Designing a minibinder for a DUF1436 family protein

The target is a DUF1436 family protein from an unclassified Paenibacillus.

Target sequence: MNFDFKDVTVYVDKSNDLFFVPHGIWTVHKVTAEVNNIVELRHPYNTEELQSVIEESFKRCYSQEVDNDFPKVTAIEKHLKIKGYKKAIKNKKVVNLHWDEEGYQVTPTTYSDKKGYVHQEGNTFFLGKELNESSLAEALLKAIRLSEN

Starting binder sequence: MISFEEFLKAFSKYADKKVSEELKEDFEFILKELMRYNPRFLDALVEMVEEGIDKNEIKEFIRAAIINNGMSISDDDLDKLVEAVIKVLKKFQ

The two are predicted to dock like this:
Amino acid sequence: MNFDFKDVTVYVDKSNDLFFVPHGIWTVHKVTAEVNNIVELRHPYNTEELQSVIEESFKRCYSQEVDNDFPKVTAIEKHLKIKGYKKAIKNKKVVNLHWDEEGYQVTPTTYSDKKGYVHQEGNTFFLGKELNESSLAEALLKAIRLSEN
Amino acid sequence: MISFEEFLKAFSKYADKKVSEELKEDFEFILKELMRYNPRFLDALVEMVEEGIDKNEIKEFIRAAIINNGMSISDDDLDKLVEAVIKVLKKFQ
């Protein structure tokens, strides 16, 4: 089962600690979903550390099957040891990191109780295939500032 | 296999008759978002409906896809979305 894209969901808490949730394989449904192979980066951090963690997070995509209790229990709930998705995501922003044949994209989101994290499509950063040492990190920092919880 | 554009047109016509304009717009937004980040989403639903998979299992799949994209939906609205999706897909069988 091959996918021509990768996604990483980045949760950002009020302390600016980062939780990078790679997407894995959900074989039963032939789609992808978040897996509990989270890379954590605690504030403070520099752009080199941030770039390295982003790259590791994409490397982790598809390394793991989706847990058999998903969606009853999500990856972020397991990682934080907090029962209940809404409780686990309280006061957190989300930024979506995406890769496909056209390159990397970073999309900020807006949270609402009715819809959850809605992608801010007009504010997507398109980075192309060619990256310098800090392109993803800089885009992520900008996207965090644009995101609303 | 139907295209997402064909599906969405049929969905819109069904929803026009069954739910408020606001709820229809919310459902269409959700469906578009699910397809953006998982191109197999519609194909998976088509396969489930063709195989006669139980409505509650289809509901849980759609709920999981919504959660996986960071979205949320009330259980009442999810029930309406699932019924609409199944009804529309059965027209293409």
């Amino acid at each position: 089962m091959n996918f021509d894209f990768k996604d990483v969901t980045v949760y950002v808490d009020k302390s600016n600690d980062l939780f990078f949730v790679p997407h894995g394989i959900w074989t039963v449904h032939k789609v992808t979903a978040e897996v509990n192979n989270i890379v954590e980066l605690r504030h403070p951090y520099n752009t080199e550390e941030l770039q390295s963690v982003i790259e590791e997070s994409f490397k982790r995509c598809y390394s793991q099957e989706v847990d058999n209790d998903f969606p009853k229990v999500t990856a972020i709930e397991k990682h934080l040891k907090i029962k209940g998705y809404k409780k686990a995501i309280k006061n957190k922003k989300v930024v979506n990191l995406h890769w496909d044949e056209e390159g990397y994209q970073v999309t900020p989101t807006t949270y609402s109780d009715k819809k959850g994290y809605v992608h801010q499509e007009g504010n997507t950063f398109f980075l192309g295939k060619e990256l310098n040492e800090s392109s993803l990190a800089e885009a992520l920092l900008k996207a965090i500032r644009l995101s609303e919880n | 296999m139907i295209s997402f554009e064909e599906f969405l047109k049929a969905f819109s016509k069904y929803a026009d008759k069954k739910v408020s304009e606001e709820l229809k717009e919310d459902f269409e937004f959700i469906l578009k978002e699910l397809m953006r980040y998982n191109p197999r989403f519609l194909d998976a639903l088509v396969e489930m409906v063709e195989e006669g998979i139980d409505k509650n299992e289809i509901k849980e799949f759609i709920r999981a896809a919504i959660i996986n994209n960071g979205m949320s939906i009330s259980d009442d609205d999810l029930d309406k979305l699932v019924e609409a999706v199944i009804k529309v897909l059965k027209k293409f069988q």

All structures and binding outcomes here are computed predictions, not measurements.

1. For R36A, the predicted change in binding is a decrease. In the starting design, our baseline, Arg36 of binder helix 2 lies against the target's Glu121 and forms a salt bridge with it. Alanine has neither the reach nor the charge to do this, which may explain the loss, though the mutant cannot be placed reliably on the target.

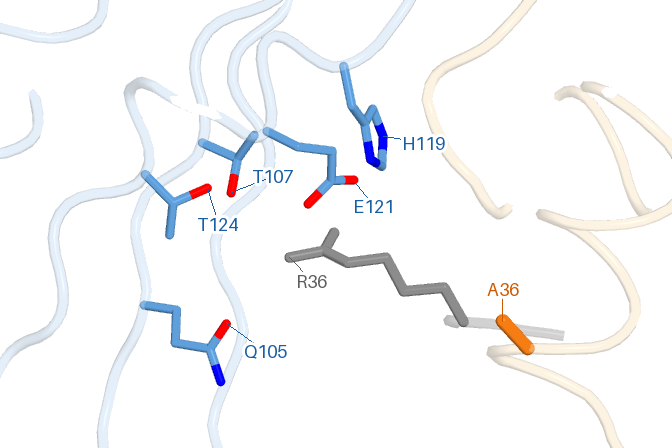
R36A near target His119 and Glu121, with the old side chain in gray, the new one in orange and target residues in blue. The close-ups each come from a single predicted structure, whose polar contacts are dashed; the description keeps to bonds found in a majority of the models.

2. The binder bearing A65V is predicted to engage the target more tightly, and becomes the baseline. Ala65, in helix 4, has no stable contact, whereas valine grazes target Trp26. Binder Glu33 also gains contacts with target His119, while binder Glu47 loses its salt bridge to target Lys30. The extra nonpolar bulk may help indirectly, by adjusting how the binder sits.

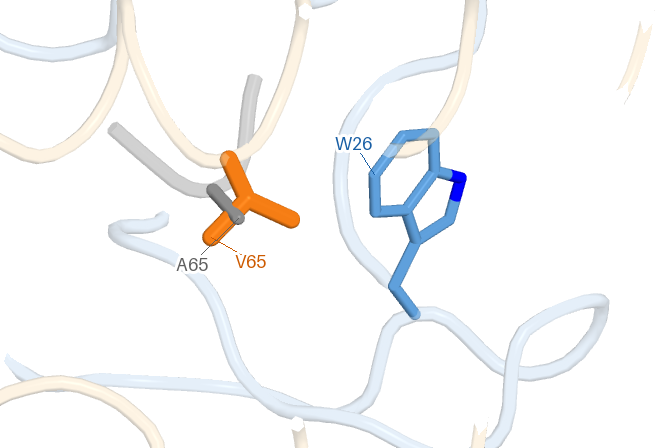
A65V beside target Trp26.

3. The A44I mutant is expected to bind less strongly than the baseline. Ala44, in helix 3, brushes target His29 and Val31, and isoleucine adds only a light touch on Lys30. Meanwhile, binder Glu33 loses its hydrogen bonds to target His119. The larger side chain may shift the binder without gaining useful packing.

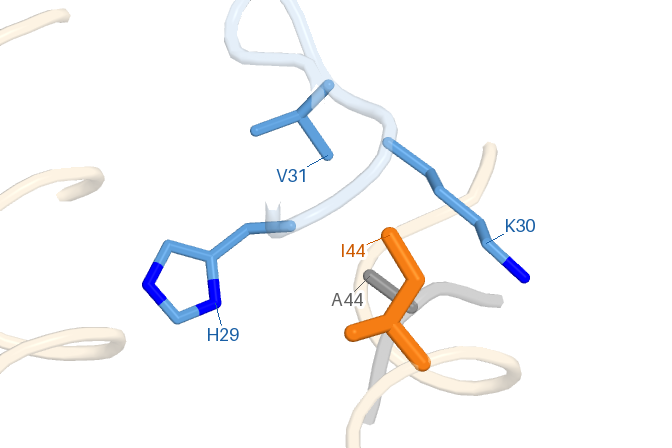
A44I with target His29, Lys30 and Val31.

4. If D26E, Y37K and F41I are introduced together, the prediction is a large impairment. In the baseline, binder Tyr37 rests on target His119 and hydrogen-bonds to the Tyr117 backbone, Phe41 skims target Val31, and Asp26 has no consistent partner. Losing two aromatic rings could harm both the interface and the binder's own packing, but no dependable complex emerges and the substitutions cannot be judged separately.

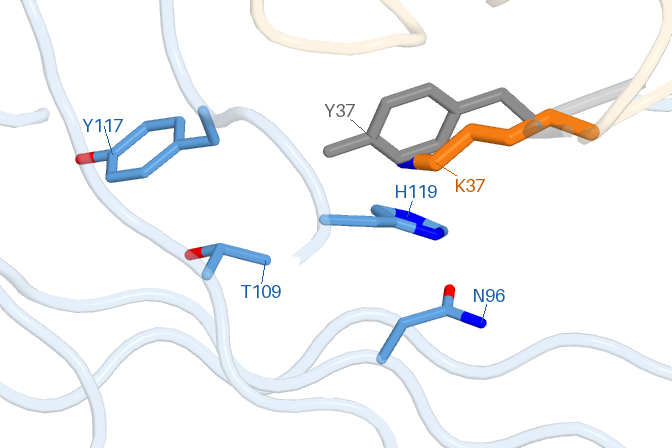
Y37K near target Asn96, Tyr117 and His119.

5. Introducing G70S raises the predicted affinity, and this mutant becomes the baseline. Gly70, in the loop after helix 4, makes only glancing contacts. Serine hydrogen-bonds to target Tyr11 and Glu34, lies against Tyr117 and pairs with its backbone. Binder Ser72 also gains a backbone bond to target Lys115. A small hydroxyl group seems well suited to these polar partners, and may anchor the loop.

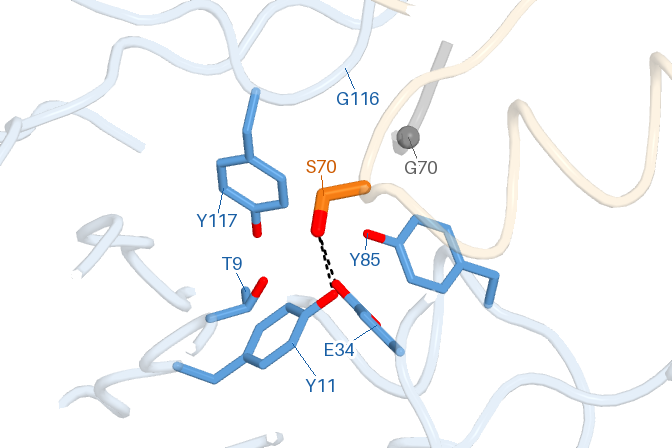
G70S among target Tyr11, Glu34 and Tyr117.

6. For F61V, I67K and N68G together, all in helix 4, the computed change in binding is a steep decrease. Valine keeps Phe61's contact with target His29 but loses Val31. Lys67 retains isoleucine's contact with target Thr74 and adds Tyr85 and a bond to the Pro71 backbone. Gly68 gives up asparagine's packing on target Ala33. Lost packing and glycine's tendency to destabilize helices are both plausible causes.

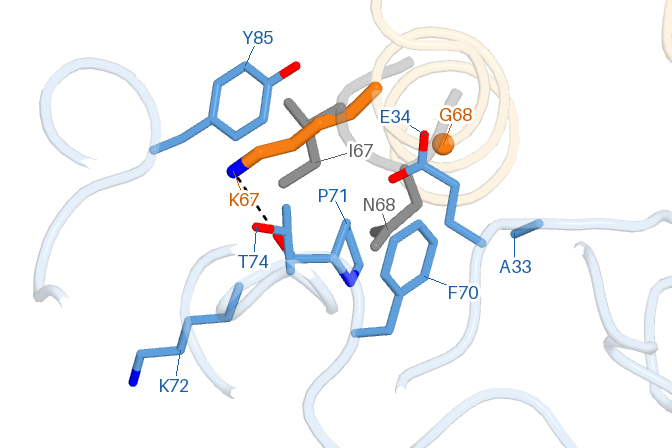
I67K and N68G near target Ala33, Pro71, Thr74 and Tyr85.

7. The binder bearing R40K is predicted to hold the target less tightly than the baseline does. Arg40, in helix 3, hydrogen-bonds to the backbone of target His29 and lies along Lys30. Lysine only brushes target Phe3, Lys30 and Val31. Since the charge is unchanged, arginine's longer reach and broad, hydrogen-bonding guanidinium group probably make the difference.

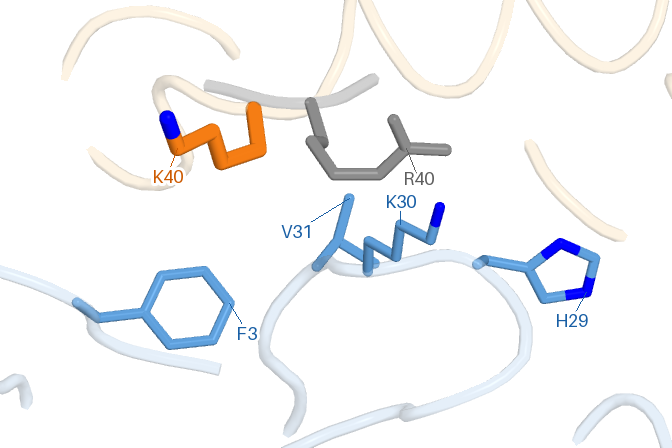
R40K with target Phe3, His29, Lys30 and Val31.

8. The mutant combining F61Y, S72V and I73M is expected to bind less strongly. Tyr61 keeps phenylalanine's contacts, and Met73 loses a faint one with target Lys114. Val72 preserves the backbone pairing with target Lys115 and packs against Tyr85, but drops serine's hydrogen bonds to the backbone of Asp113, Lys114 and Gly116. That trade may be costly, although no single substitution can be blamed.

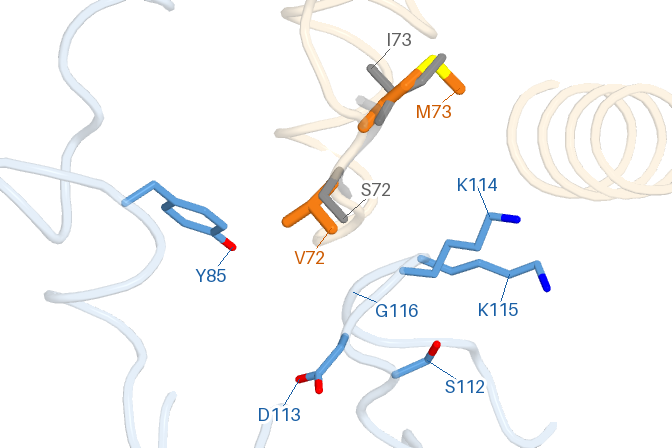
S72V and I73M beside target Tyr85 and the stretch from Ser112 to Gly116.

9. If E57M is introduced, the predicted result is a severe impairment. Glu57, in helix 4, has no regular target contact. Methionine reaches target Phe70, while binder Ala64 loses its own contact with that ring. This exchange does not explain so large a drop, but it shows that a new hydrophobic contact need not be a gain.

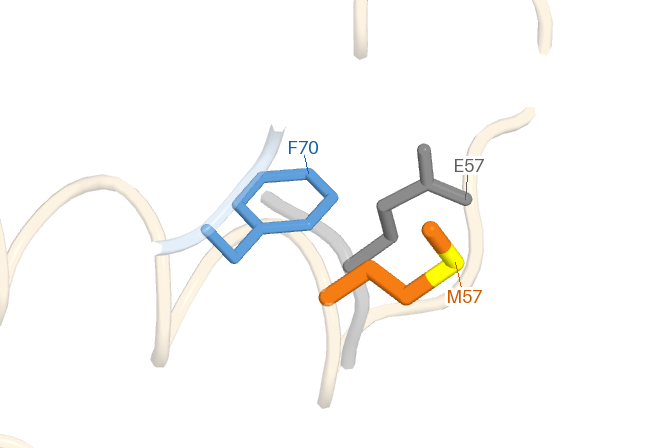
E57M beside target Phe70.

10. Introducing E33F, A64V and V65L sharply lowers the predicted affinity. In the baseline, binder Glu33 sits near the like-charged target Glu121, Ala64 fits against target Trp26 and Phe70, and Val65 grazes target Val31. All three replacements are bulkier, so crowding could outweigh any relief of charge repulsion. The mutant has no trustworthy bound structure in which to check this.

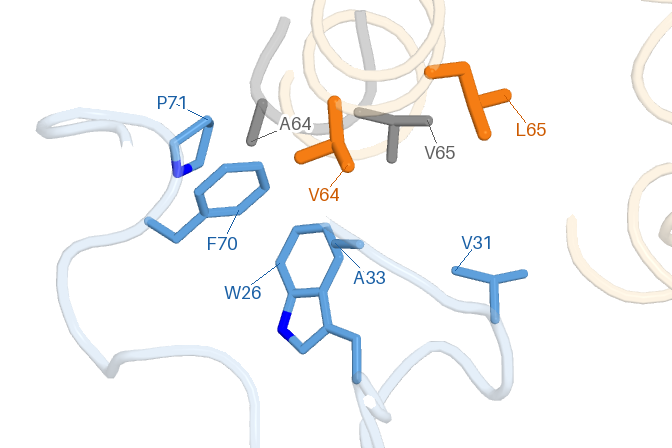
A64V and V65L near target Trp26, Val31 and Phe70.

11. For F29T, E33N and Y37R, all in helix 2, the modelled change in binding is a large increase, and all three enter the baseline. Thr29 keeps phenylalanine's packing on target Lys115 and Val118. Asn33 removes the negative charge near target Glu121, rests on Val118 and His119, and bonds to the His119 backbone. Arg37 keeps tyrosine's packing and hydrogen bond with His119, and trades a bond to target Thr32 for one to the Tyr117 backbone. Binder Asp26 and Ile30 also settle against target Lys115. Less repulsion and a closer fit along this strand probably contribute, though the credit belongs to the set.

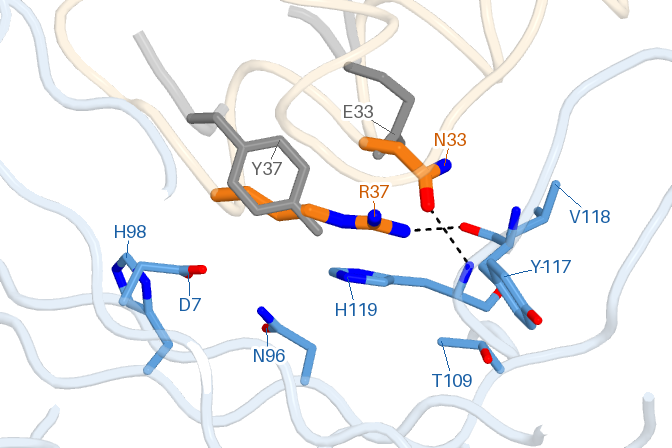
Y37R and E33N with target Tyr117, Val118 and His119.

12. The binder bearing R40W, M71W and S72D is predicted to engage the target far less tightly. In the baseline, binder Arg40 now lies against target Phe3, Phe5 and Val31, while Met71 and Ser72 in the loop contact target Lys115. Two rigid tryptophans may not fit where flexible chains did, and aspartate could be repelled by target Asp113. With no reliable placement for the mutant, these remain guesses.

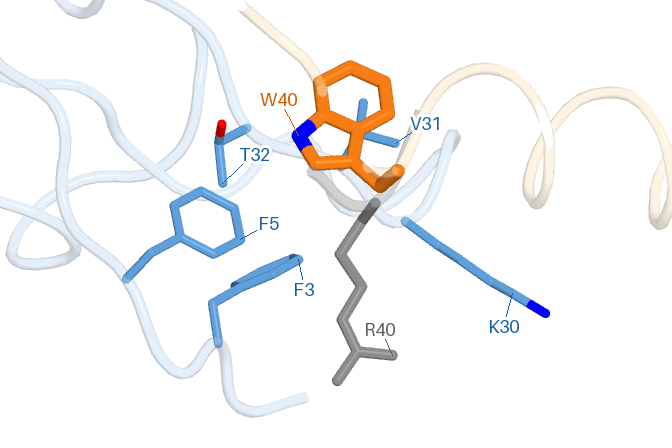
R40W near target Phe3, Phe5 and Val31.

13. The F61V mutant is expected to bind much less strongly than the baseline. Binder Phe61 spans target Trp26, His29 and Val31, whereas valine reaches only His29. A large ring appears necessary to cover this mostly nonpolar patch. The substitution may therefore account for much of the loss in mutant 6, although the baseline has since changed.

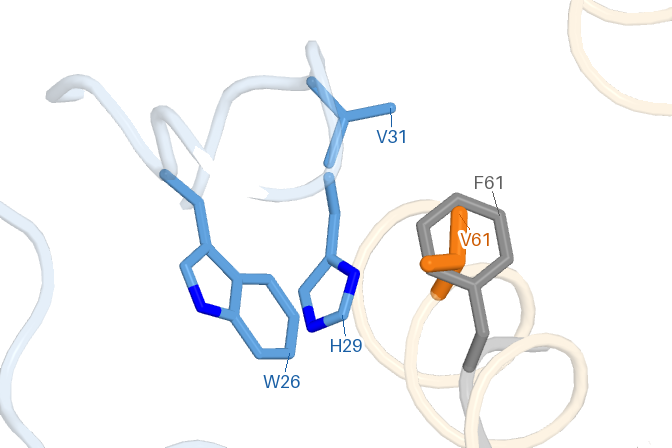
F61V with target Trp26, His29 and Val31.

14. If I30D, K32N and M48H are introduced, the computed verdict is a marked impairment. Asp30 swaps isoleucine's packing on target Lys115 for a salt bridge, and Asn32 loses a slight contact with target Glu121. His48 keeps methionine's packing on target His29 and adds a hydrogen bond. The new polar bonds may not repay the cost of shedding water and losing two hydrophobic side chains.

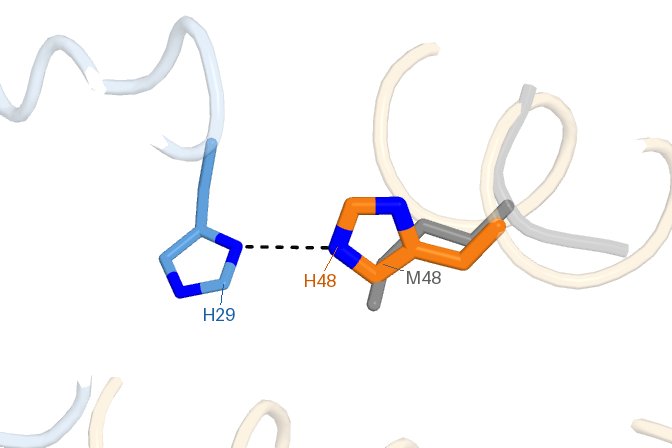
M48H beside target His29.

15. Introducing S72L leaves the predicted affinity about the same, so the baseline keeps serine. Leucine preserves the packing and backbone pairing with target Lys115, and adds contacts with Tyr85, Tyr111 and Gly116. This position evidently tolerates a larger hydrophobic group, perhaps because its main contribution comes from the backbone.

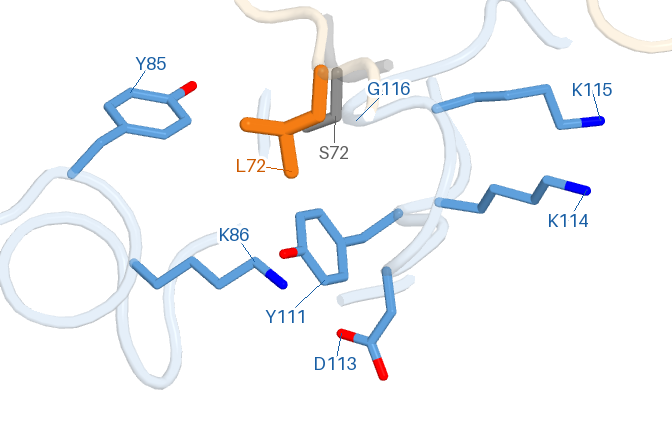
S72L among target Tyr85, Tyr111, Lys115 and Gly116.

16. For R37N, N38L and S70M, the predicted change in binding is a large decrease. The shorter Asn37 leaves target Tyr117 and His119 for Phe5, Val31 and Thr32. Leu38 loses asparagine's hydrogen bonds to Thr32. Met70 still pairs with the Tyr117 backbone but lacks serine's bonds to target Tyr11 and Glu34. Each substitution disturbs a polar anchor, so any of them could contribute.

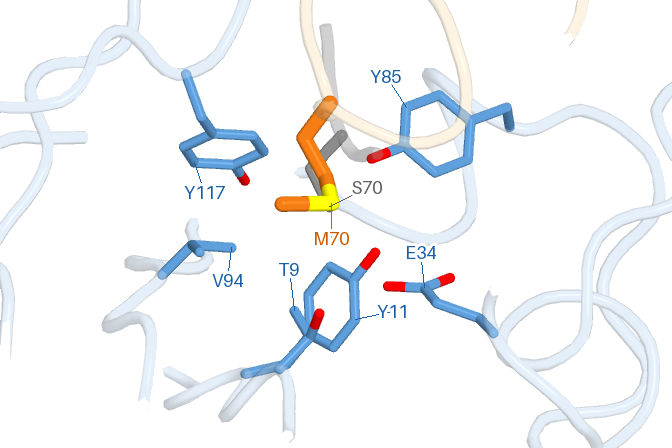
S70M near target Thr9, Tyr11, Glu34 and Tyr117.

17. The binder bearing R36F, N68Q and S72T is predicted to engage the target about as tightly as the baseline, which stays unchanged. Phe36 loses arginine's backbone bond to target His98 but packs on His98, Gln105 and His119. Gln68 leaves target Phe70 for bonds to His23 and the Glu34 backbone, and Thr72 keeps the pairing with target Lys115. Binder Ser70 loses its bond to Glu34, so gains and losses may cancel. Taken with mutant 1, this suggests that size may matter more than charge at position 36.

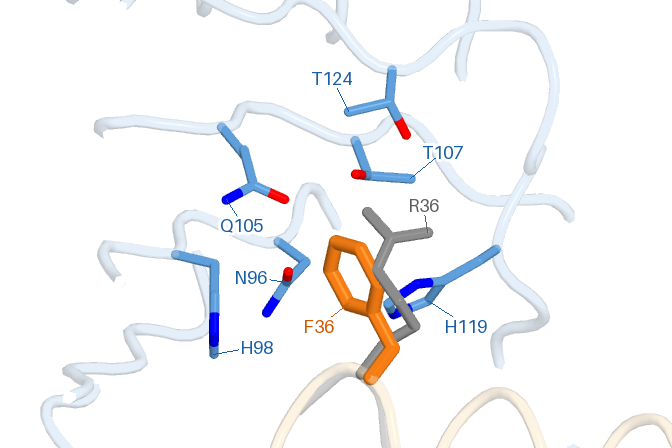
R36F near target His98, Gln105 and His119.

18. The I67K mutant is expected to bind about as strongly as the baseline, and is not carried forward. Ile67, in helix 4, just reaches target Thr74. Lysine packs against it and bonds to the backbone of target Lys72, but binder Ala64 and Pro39 lose contacts with target Pro71 and His98, respectively. The position seems permissive, making I67K an unlikely main cause of the loss in mutant 6.

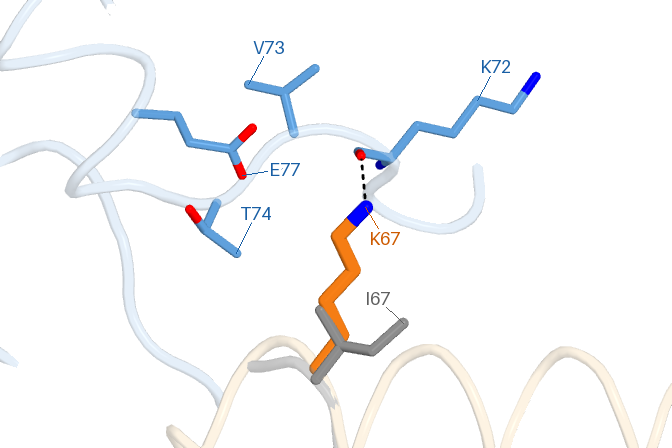
I67K with target Lys72 and Thr74.

The best design overall is mutant 11, which carries F29T, E33N, Y37R, A65V and G70S. It is predicted to bind far better than the starting design, and its interface is modelled with confidence.

Final binder sequence: MISFEEFLKAFSKYADKKVSEELKEDFETILKNLMRRNPRFLDALVEMVEEGIDKNEIKEFIRAVIINNSMSISDDDLDKLVEAVIKVLKKFQ

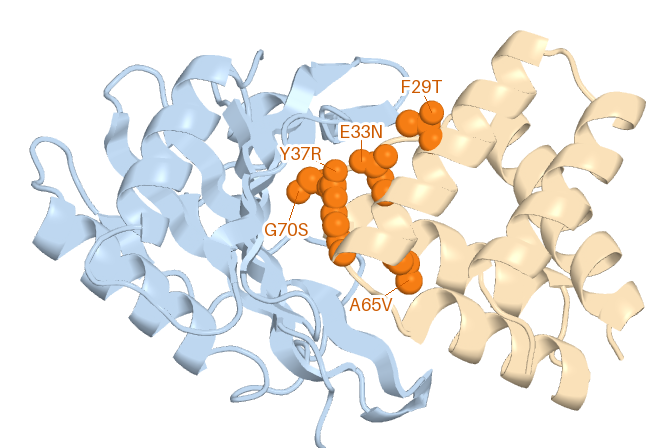
The final complex, with the target in pale blue, the binder in pale orange and side chains that differ from the start as orange spheres.

The predictions favor a binder that follows the target from Lys114 to His119 with helix 2 and the loop after helix 4. In the helix, Asp26 forms salt bridges with target Lys114 and Lys115, Thr29 and Ile30 supply packing, and neutral Asn33 and long Arg37 hydrogen-bond along the strand. In the loop, a small hydroxyl side chain at position 70 reaches target Tyr11 and Glu34, while the backbone at 70 and 72 pairs with the target's.

On the neighboring surface, the models favor a large aromatic ring at binder position 61 over target Trp26, His29 and Val31, with valine at 65 and alanine at 44. Ala64, Met48 and the hydrogen-bonding Asn38 are worth keeping, though each was changed only alongside other residues. Arginine is preferred to lysine at 40, and position 36 appears to need a large side chain. Positions 67 and 72 allow some variation.

The predictions argue against shrinking residue 36 or 61, putting isoleucine at 44 or methionine at 57, and, less certainly, placing an acid near target Glu121 or stripping out the polar anchors. Extra contacts alone are a poor guide, since several mutants gain them with no improvement in predicted binding.